# Fitting a minibinder to a hydrogenase maturation protease

How can a small protein cover a patch of leucines, alanines and a tyrosine while also accommodating the charged groups beside it? That was the problem posed by a site on the hydrogenase maturation protease from Methylococcaceae. The binder had 70 residues in three helices.

Target sequence: MPAGRHIICFGNALHGDDGFGPYVYERLREHAWPDDVRLFNAAVAGLDALPWLEDCRVAILVDALAGGGRPGTVRLFRPEQIDSPQADLSGHAAGVPYLLRAAAALHGTAPEILVVGAEVEAVTPFAPGLTPALRRAAERVARLIRRRLIGVGP

Starting binder: SINEAILAVLKRHGEPAMRALEEILEDYERDKEAAIRAVGDDPRNPGRIMPEDRLASKREAKRELRALLQ

Computed backbone of the complex, before any changes:
């Protein structure tokens, strides 16, 4: 059986709601996890996060979305939905689409990958801190990951 | 070196993976150059949108990968 389950959070904490992934990472770190679960703050690594997809059977990727929907709306994508021709809908400017292409090409059988994102309200350059809507979304995403995607108790 | 993560992947997966990654890096470089041109010369561009250091790193990785494929 392949090694564990990885949770990889992307984003730039310096730029408003683009710090969504790092904020979720910090919320997730406040909990204990089974031995096969590893958390990563990938920040703006994009394609450079590829090594973290090699020793896992499940990868949950967390990122902000700039698809134009209601701020704080949480969306889940499978890999085939990320490569859609509507890049603005996906909101993955930090290289997650390239990362997913690389993973599919390099593993033969890709790990099970799920992307969890939230629609941004404000990506303000050099203004750290999430809007209230995105702080609430981050709490919902952290609970979703723990309770439904990984399946650990409260 | 700056390409240790990509080199480790190449060592594990062989030439077909290296060729696929070369194509991805070409697309990445082309897309980022186009994005930089579209934004112009704004020096306040946020790092996630226009991370010059990350483009240079990817260009170097592409050059190293091409050398391995010769």
């Amino acid at each position: 059986m392949p090694a564990g389950r990885h949770i990889i959070c992307f984003g730039n904490a310096l730029h408003g709601d683009d710090g969504f992934g790092p904020y979720v990472y910090e919320r997730l770190r406040e909990h204990a996890w089974p031995d096969d679960v590893r958390l990563f703050n990938a920040a703006v690594a994009g394609l450079d996060a590829l090594p973290w997809l090699e020793d896992c059977r499940v990868a949950i990727l967390v990122d902000a979305l700039a698809g134009g929907g209601r701020p704080g709306t949480v969306r889940l994508f499978r890999p085939e939905q990320i490569d859609s021709p509507q890049a603005d809908l996906s909101g993955h400017a930090a290289g997650v689409p390239y990362l997913l292409r690389a993973a599919a090409a390099l593993h033969g059988t890709a790990p099970e990958i799920l992307v969890v994102g939230a629609e941004v309200e404000a990506v303000t350059p050099f203004a750290p801190g999430l809007t209230p809507a995105l702080r609430r979304a981050a709490e919902r995403v952290a609970r979703l990951i723990r309770r439904r995607l990984i399946g650990v108790g409260p | 070196s700056i390409n240790e993560a990509i080199l480790a992947v190449l060592k594990r997966h062989g030439e077909p993976a290296m060729r696929a990654l070369e194509e991805i890096l070409e697309d990445y470089e082309r897309d980022k150059e186009a994005a930089i041109r579209a934004v112009g010369d704004d020096p306040r561009n946020p790092g996630r949108i226009m991370p010059e250091d990350r483009l240079a790193s990817k260009r170097e990785a592409k050059r190293e990968l091409r050398a391995l494929l010769q």

Nothing was measured in a laboratory: every structure was predicted, and every effect was judged by computation. Each mutant was made from the best design up to that point, called the reference, and compared with it. Residues belong to the binder unless identified as the target's.

## 1. R12N+D31I+R48V

R12 formed a salt bridge with target E54, D31 hydrogen-bonded to target Y98, and R48 paired with target D18 and D63. Replacing all three was predicted to weaken binding greatly. No reliable complex emerged, so although the lost polar contacts were a plausible cause, no single swap could be blamed.

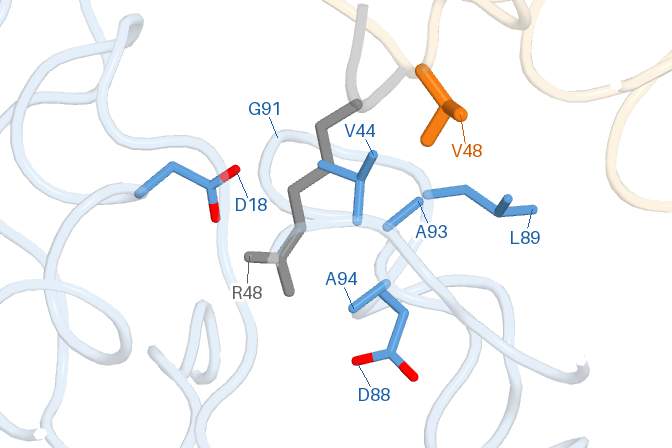
R48V, with the old side chain gray, the new one orange, and target residues including D18, V44 and A94 blue. Dashes in these pictures mark polar contacts in a single prediction; a bond that most other predictions lack is treated as absent in the text.

## 2. A5L

A5, on the first helix, rested against target P51. With leucine there, the mutant came out far behind in the prediction and had no dependable docking position. The space beside the proline ring probably held a methyl group and little more.

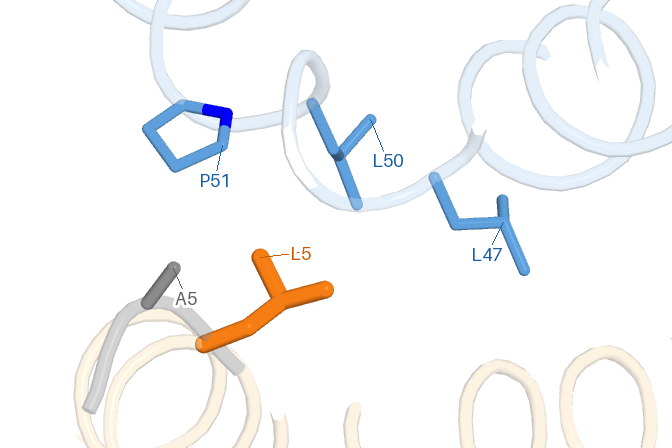
A5L beside target L47, L50 and P51.

## 3. K32L+R48Q+K58M

These swaps removed three positive charges. K32 had hydrogen-bonded to the backbone of target A93, R48 had paired with target D18 and D63, and K58 with target D48. Predicted binding was about the same. The binder shifted, L32 and M58 found no lasting partners, and Q48 only grazed target V123. The old links seemed dispensable in this arrangement, where Y28 also reached target G95.

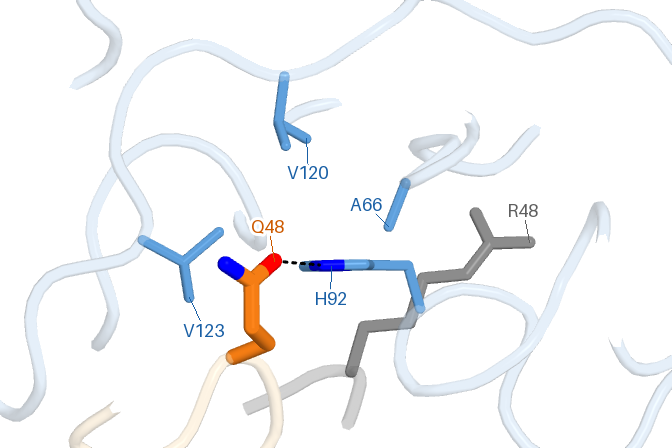
R48Q near target H92 and V123, with the old binder laid onto the new pose.

## 4. R54E

R54, on the third helix, donated a hydrogen bond to the backbone of target V44. Reversing its charge was expected neither to help nor to hurt. The glutamate merely brushed target A45, suggesting that the hydrogen bond had contributed little.

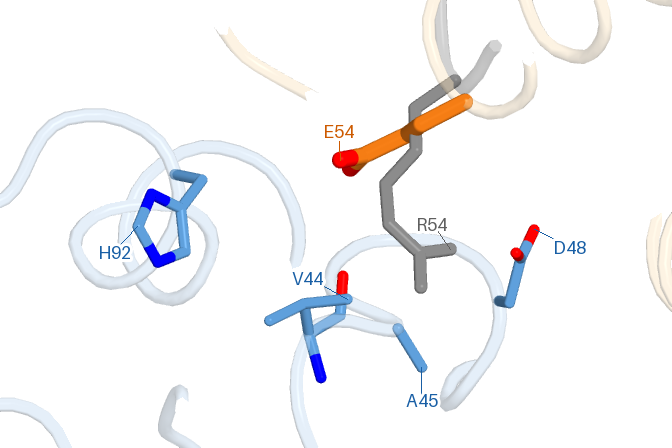
R54E with target V44, A45, D48 and H92.

## 5. I24E

I24, on the second helix, nestled among target Y98, R101 and A102. Glutamate here was predicted to weaken binding sharply, and the binder could not be placed with confidence. Burying a carboxylate probably cost more than pairing with the target's arginine could repay.

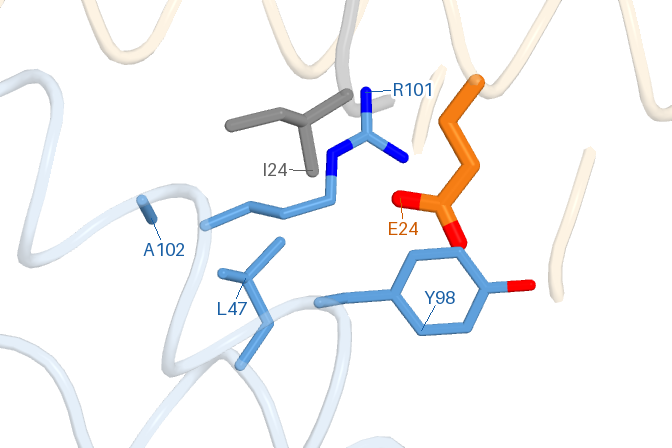
I24E laid onto the earlier pose, among target Y98, R101 and A102.

## 6. L21F

L21, also on the second helix, made only glancing contact with target L47 and A102. Phenylalanine was predicted to strengthen binding greatly, and this mutant became the reference. The ring packed against target L47, L50 and A102, while I24 gained contact with target L47. The larger side chain apparently filled a hydrophobic space that leucine had left partly empty.

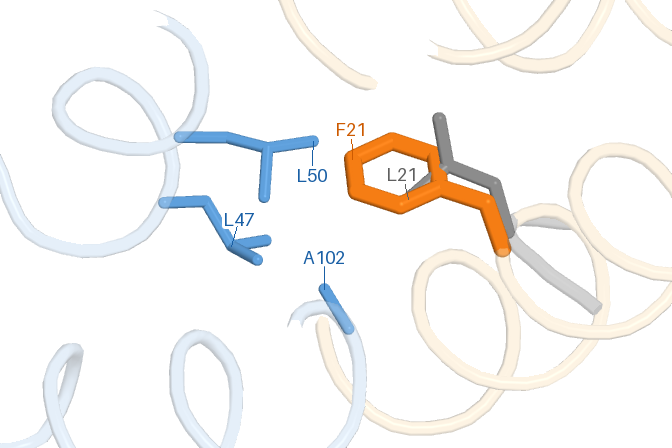
L21F facing target L47, L50 and A102.

## 7. I2E+F21Q+K58H

I2 lay against target D48, K58 formed a salt bridge with the same aspartate, and F21 covered target L47, L50 and A102. The three swaps were expected to hurt badly, and gave no trustworthy pose. Glutamine likely suited the nonpolar patch poorly, though placing an acid near target D48 may also have mattered.

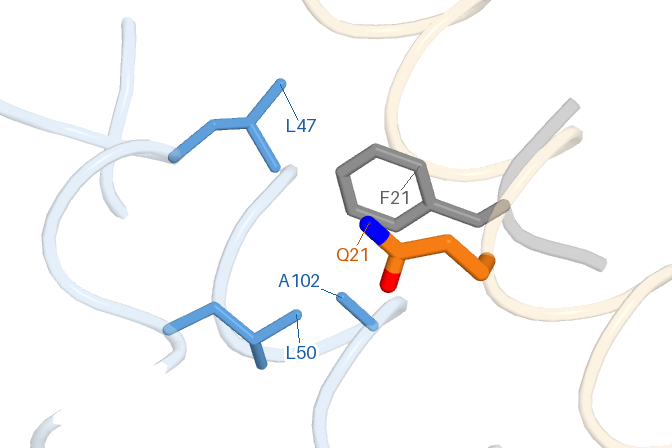
F21Q laid onto the earlier pose, beside target L47, L50 and A102.

## 8. I24W+D27N+R48M

In the reference, I24 touched target L47, Y98, R101 and A102, D27 paired with target R101, and R48 bridged to target D18 and D63. This mutant fell far behind in the prediction, with no settled binding mode. Tryptophan may have been too bulky for position 24, but its effect could not be separated from the loss of two charges.

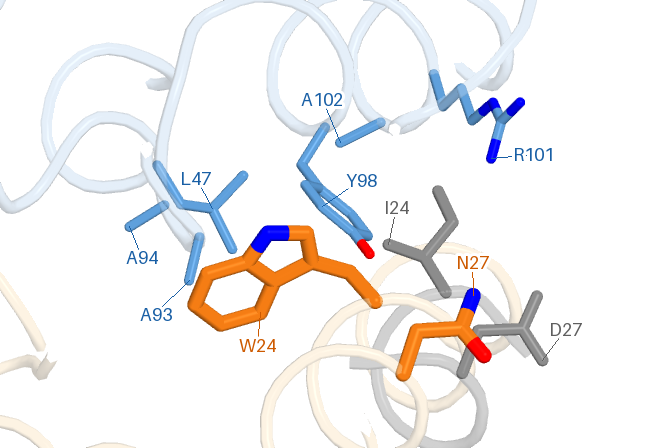
I24W+D27N with target residues including Y98, R101 and A102.

## 9. A5M

Methionine offered a longer, flexible side chain where A5 met target P51. The swap was predicted to weaken binding severely, and no convincing complex formed. Since both a branched and an unbranched replacement had fared badly, size was the likely problem.

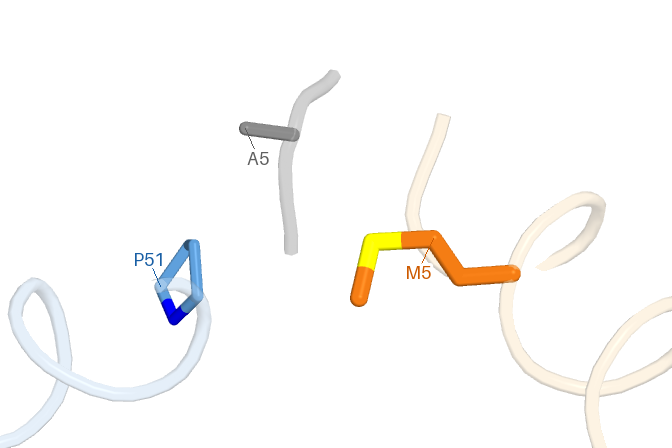
A5M laid onto the earlier pose, next to target P51.

## 10. I24A

This swap shortened the isoleucine that sat among target L47, Y98, R101 and A102. It was expected to hurt a great deal. Of those partners, alanine kept only target Y98, and V9 also lost target L106. New contacts from I6 and D27 did not compensate. Being nonpolar was apparently not enough: position 24 also needed reach.

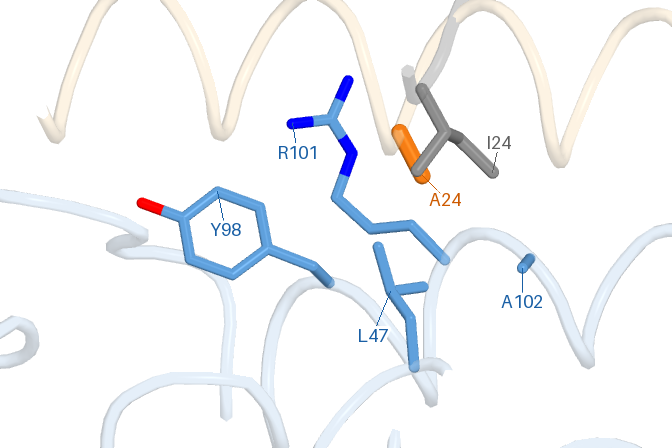
I24A among target L47, Y98, R101 and A102.

## 11. Y28Q+D31A+L69A

Y28 leaned on target L47 and Y98, D31 both touched and hydrogen-bonded to that tyrosine, and L69 had no regular contact with the target. The mutant came out far behind in the prediction and lacked a reliable pose. Removing two partners of target Y98 was the likeliest explanation, although L69A might have affected the binder's own fold.

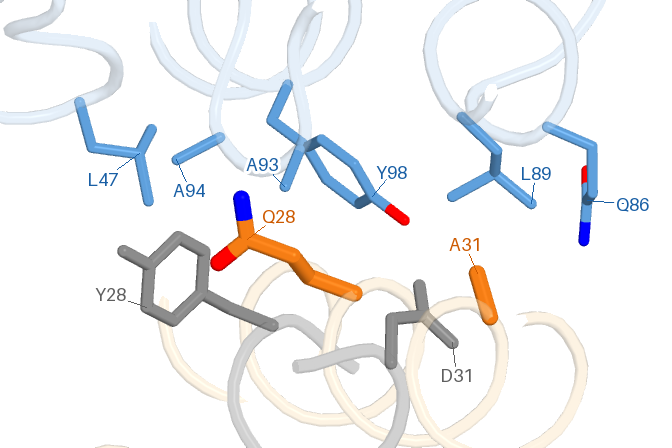
Y28Q+D31A near target L47, A93, A94 and Y98.

## 12. I2A

I2, near the start of the first helix, touched target D48. Trimming it to alanine left predicted binding essentially unchanged, so the reference was kept. The binder moved, but A2 still met the aspartate, implying that the extra carbons added little.

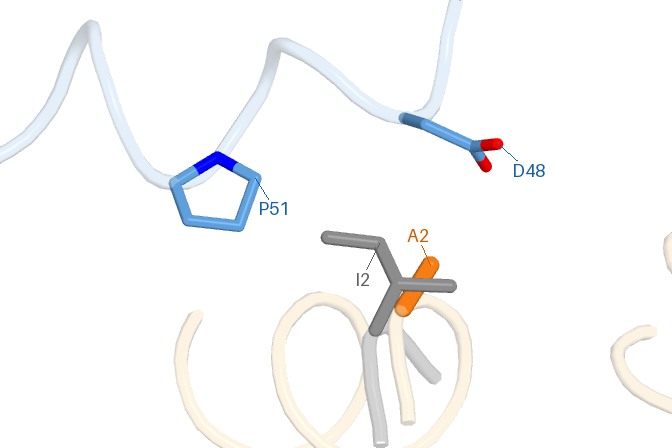
I2A beside target D48 and P51.

## 13. Y28R

Arginine replaced the aromatic ring that lay against target L47 and Y98. This was predicted to weaken binding substantially. R28 still touched both residues, but the binder shifted, H13 lost its hold on target T109, and K58 lost its salt bridge to target D48. A flat, neutral ring probably seated the binder better than a flexible, charged chain.

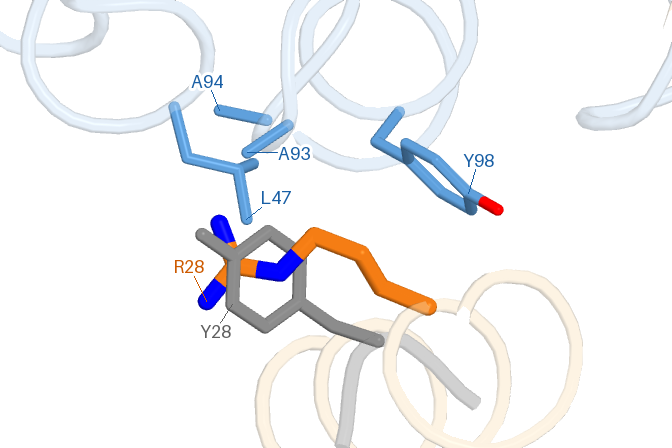
Y28R with target L47, A93, A94 and Y98.

## 14. I2A+G47E+R54L

I2 contacted target D48, G47 skimmed target N12 and H15, and R54 now rested on target V44. Together the swaps came out ahead in the prediction, and all three entered the reference. A2 kept its contact, E47 lightly touched target H92 and A93, and L54 packed against target V44 and A45, while I24 lost target L47. Leucine plausibly suited its nonpolar neighbors, but the gain could not be assigned to one swap.

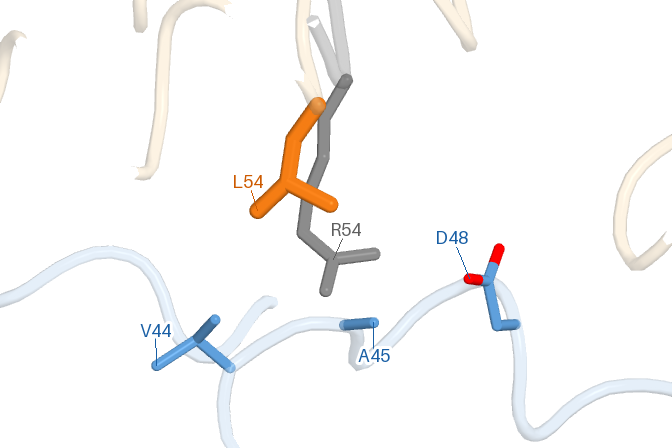
R54L beside target V44, A45 and D48.

## 15. P51L

The binder's own P51, in the third helix, had no persistent contact with the target. Leucine there was expected to help, and it was carried into the reference. L51 made no lasting contact either, although K32 gained a hydrogen bond to the backbone of target H92. Local contacts did not explain the gain; removing proline may have steadied the helix.

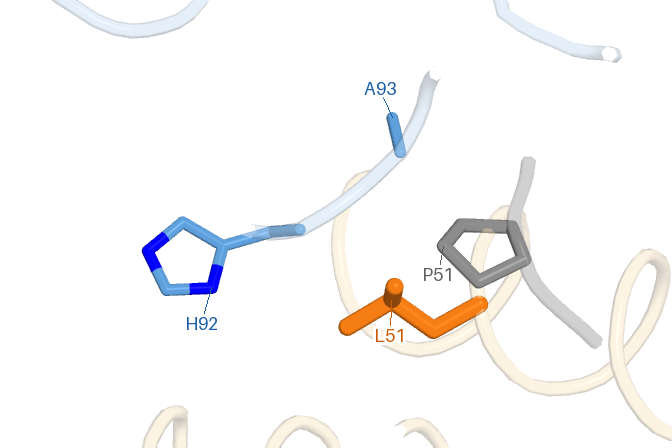
The binder's P51L, shown with target H92 and A93.

## 16. D27A

D27 formed a salt bridge with target R101 and a backbone hydrogen bond with target Y98. The alanine mutant came out level in the prediction and was not adopted. A27 scarcely reached either residue. The salt bridge may have been worth little because water competed for both charges.

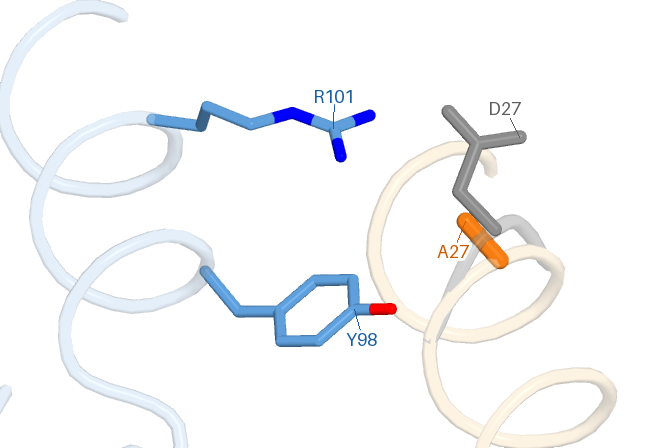
D27A next to target Y98 and R101.

## 17. K32L

K32, hydrogen-bonded to the backbone of target H92, was this time replaced alone. Leucine was predicted to weaken binding. It only grazed target A93, and M50 lost contact with target V44. The missing hydrogen bond was a plausible cause, but its value seemed to depend on context, since mutant 3 had tolerated this swap alongside two others in a shifted pose.

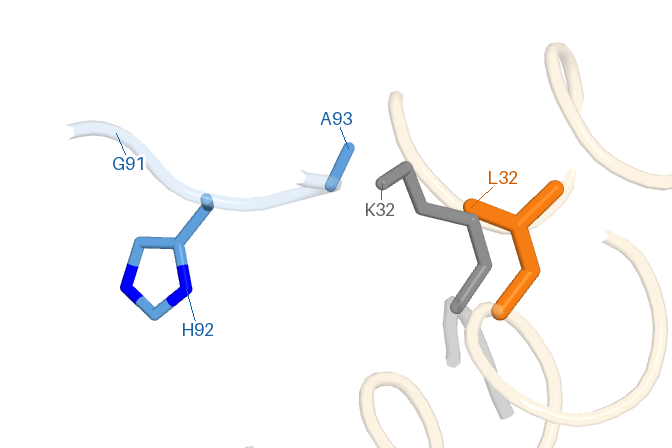
K32L beside target G91, H92 and A93.

## 18. I24A+P46A+L54R

I24 sat against target Y98, R101 and A102, P46 against target F126, and L54 by now only brushed target V44, A45 and A93. The combination was expected to hurt severely. A24 lost target Y98, A46 had no steady partner, and R54 touched target V44. The first helix also lost contacts with target L50 and P51. Given mutant 10, I24A could have accounted for the drop, leaving the other swaps' effects uncertain.

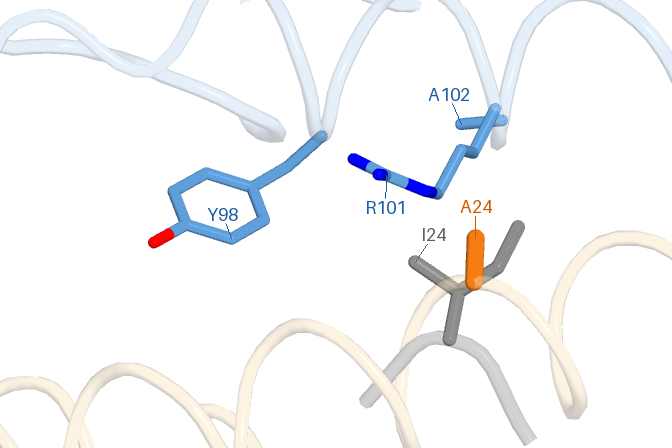
I24A with target Y98, R101 and A102.

## 19. R12A

R12 paired with target E54 from the first helix. Swapping it for alanine made no appreciable difference to predicted binding, and the reference stood. A12 had no stable contact, V9 lost target L50, and the K32 hydrogen bond moved from target H92 to target A93. This salt bridge, too, appeared optional.

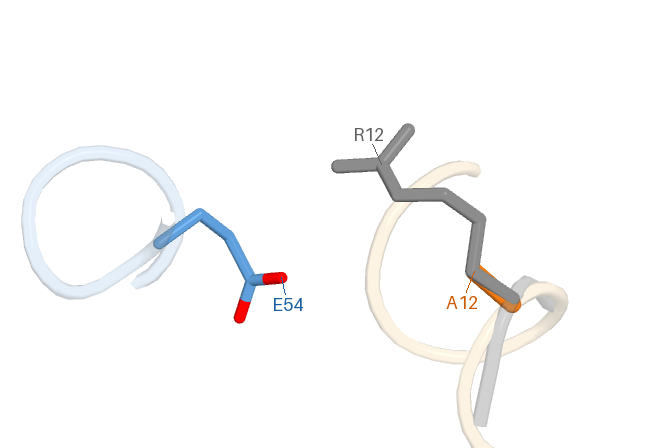
R12A opposite target E54.

## What the predictions favored

The best design was mutant 15, which carried I2A+L21F+G47E+P51L+R54L. It came out far ahead of the start in the prediction, with a confidently modelled interface.

Its sequence: SANEAILAVLKRHGEPAMRAFEEILEDYERDKEAAIRAVGDDPRNPERIMLEDLLASKREAKRELRALLQ

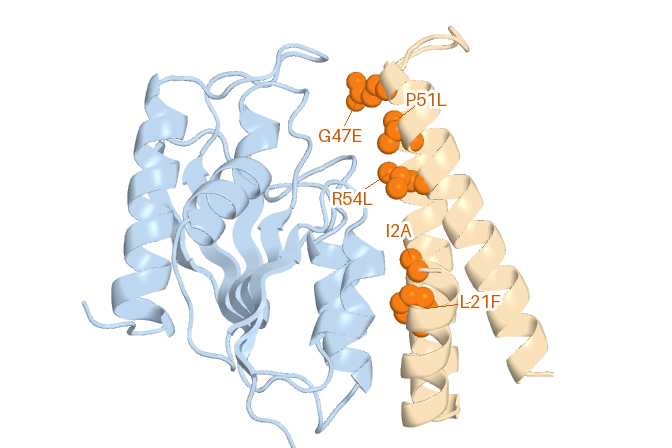
The whole final complex, with the target pale blue, the binder pale orange, and side chains that differ from the start as orange spheres.

Above all, the predictions favored a well-fitted hydrophobic face on the second helix. That meant phenylalanine at 21 against target L47, L50 and A102, a medium-sized nonpolar residue like isoleucine at 24 among target Y98, R101 and A102, and tyrosine at 28 against target L47 and Y98. On the first helix, position 5 needed to stay small beside target P51. I6, V9 and H13 extended that face but were never varied.

Among the polar contacts, lysine at 32 was favored for reaching the target's loop backbone in the best design. D31 may also have mattered, since both mutants that replaced it fell far behind, but neither changed it alone. The salt bridges from positions 12, 27, 48 and 58 could each be lost in at least one setting without predicted cost. On the third helix, leucine was preferred to proline at 51, while E47 and L54 were supported only as part of a combination.

For this target, the predictions argued against adding bulk at 5, shrinking 24, or putting charge at 24 or 28, and they favored getting the nonpolar fit snug before attending to the salt bridges around it.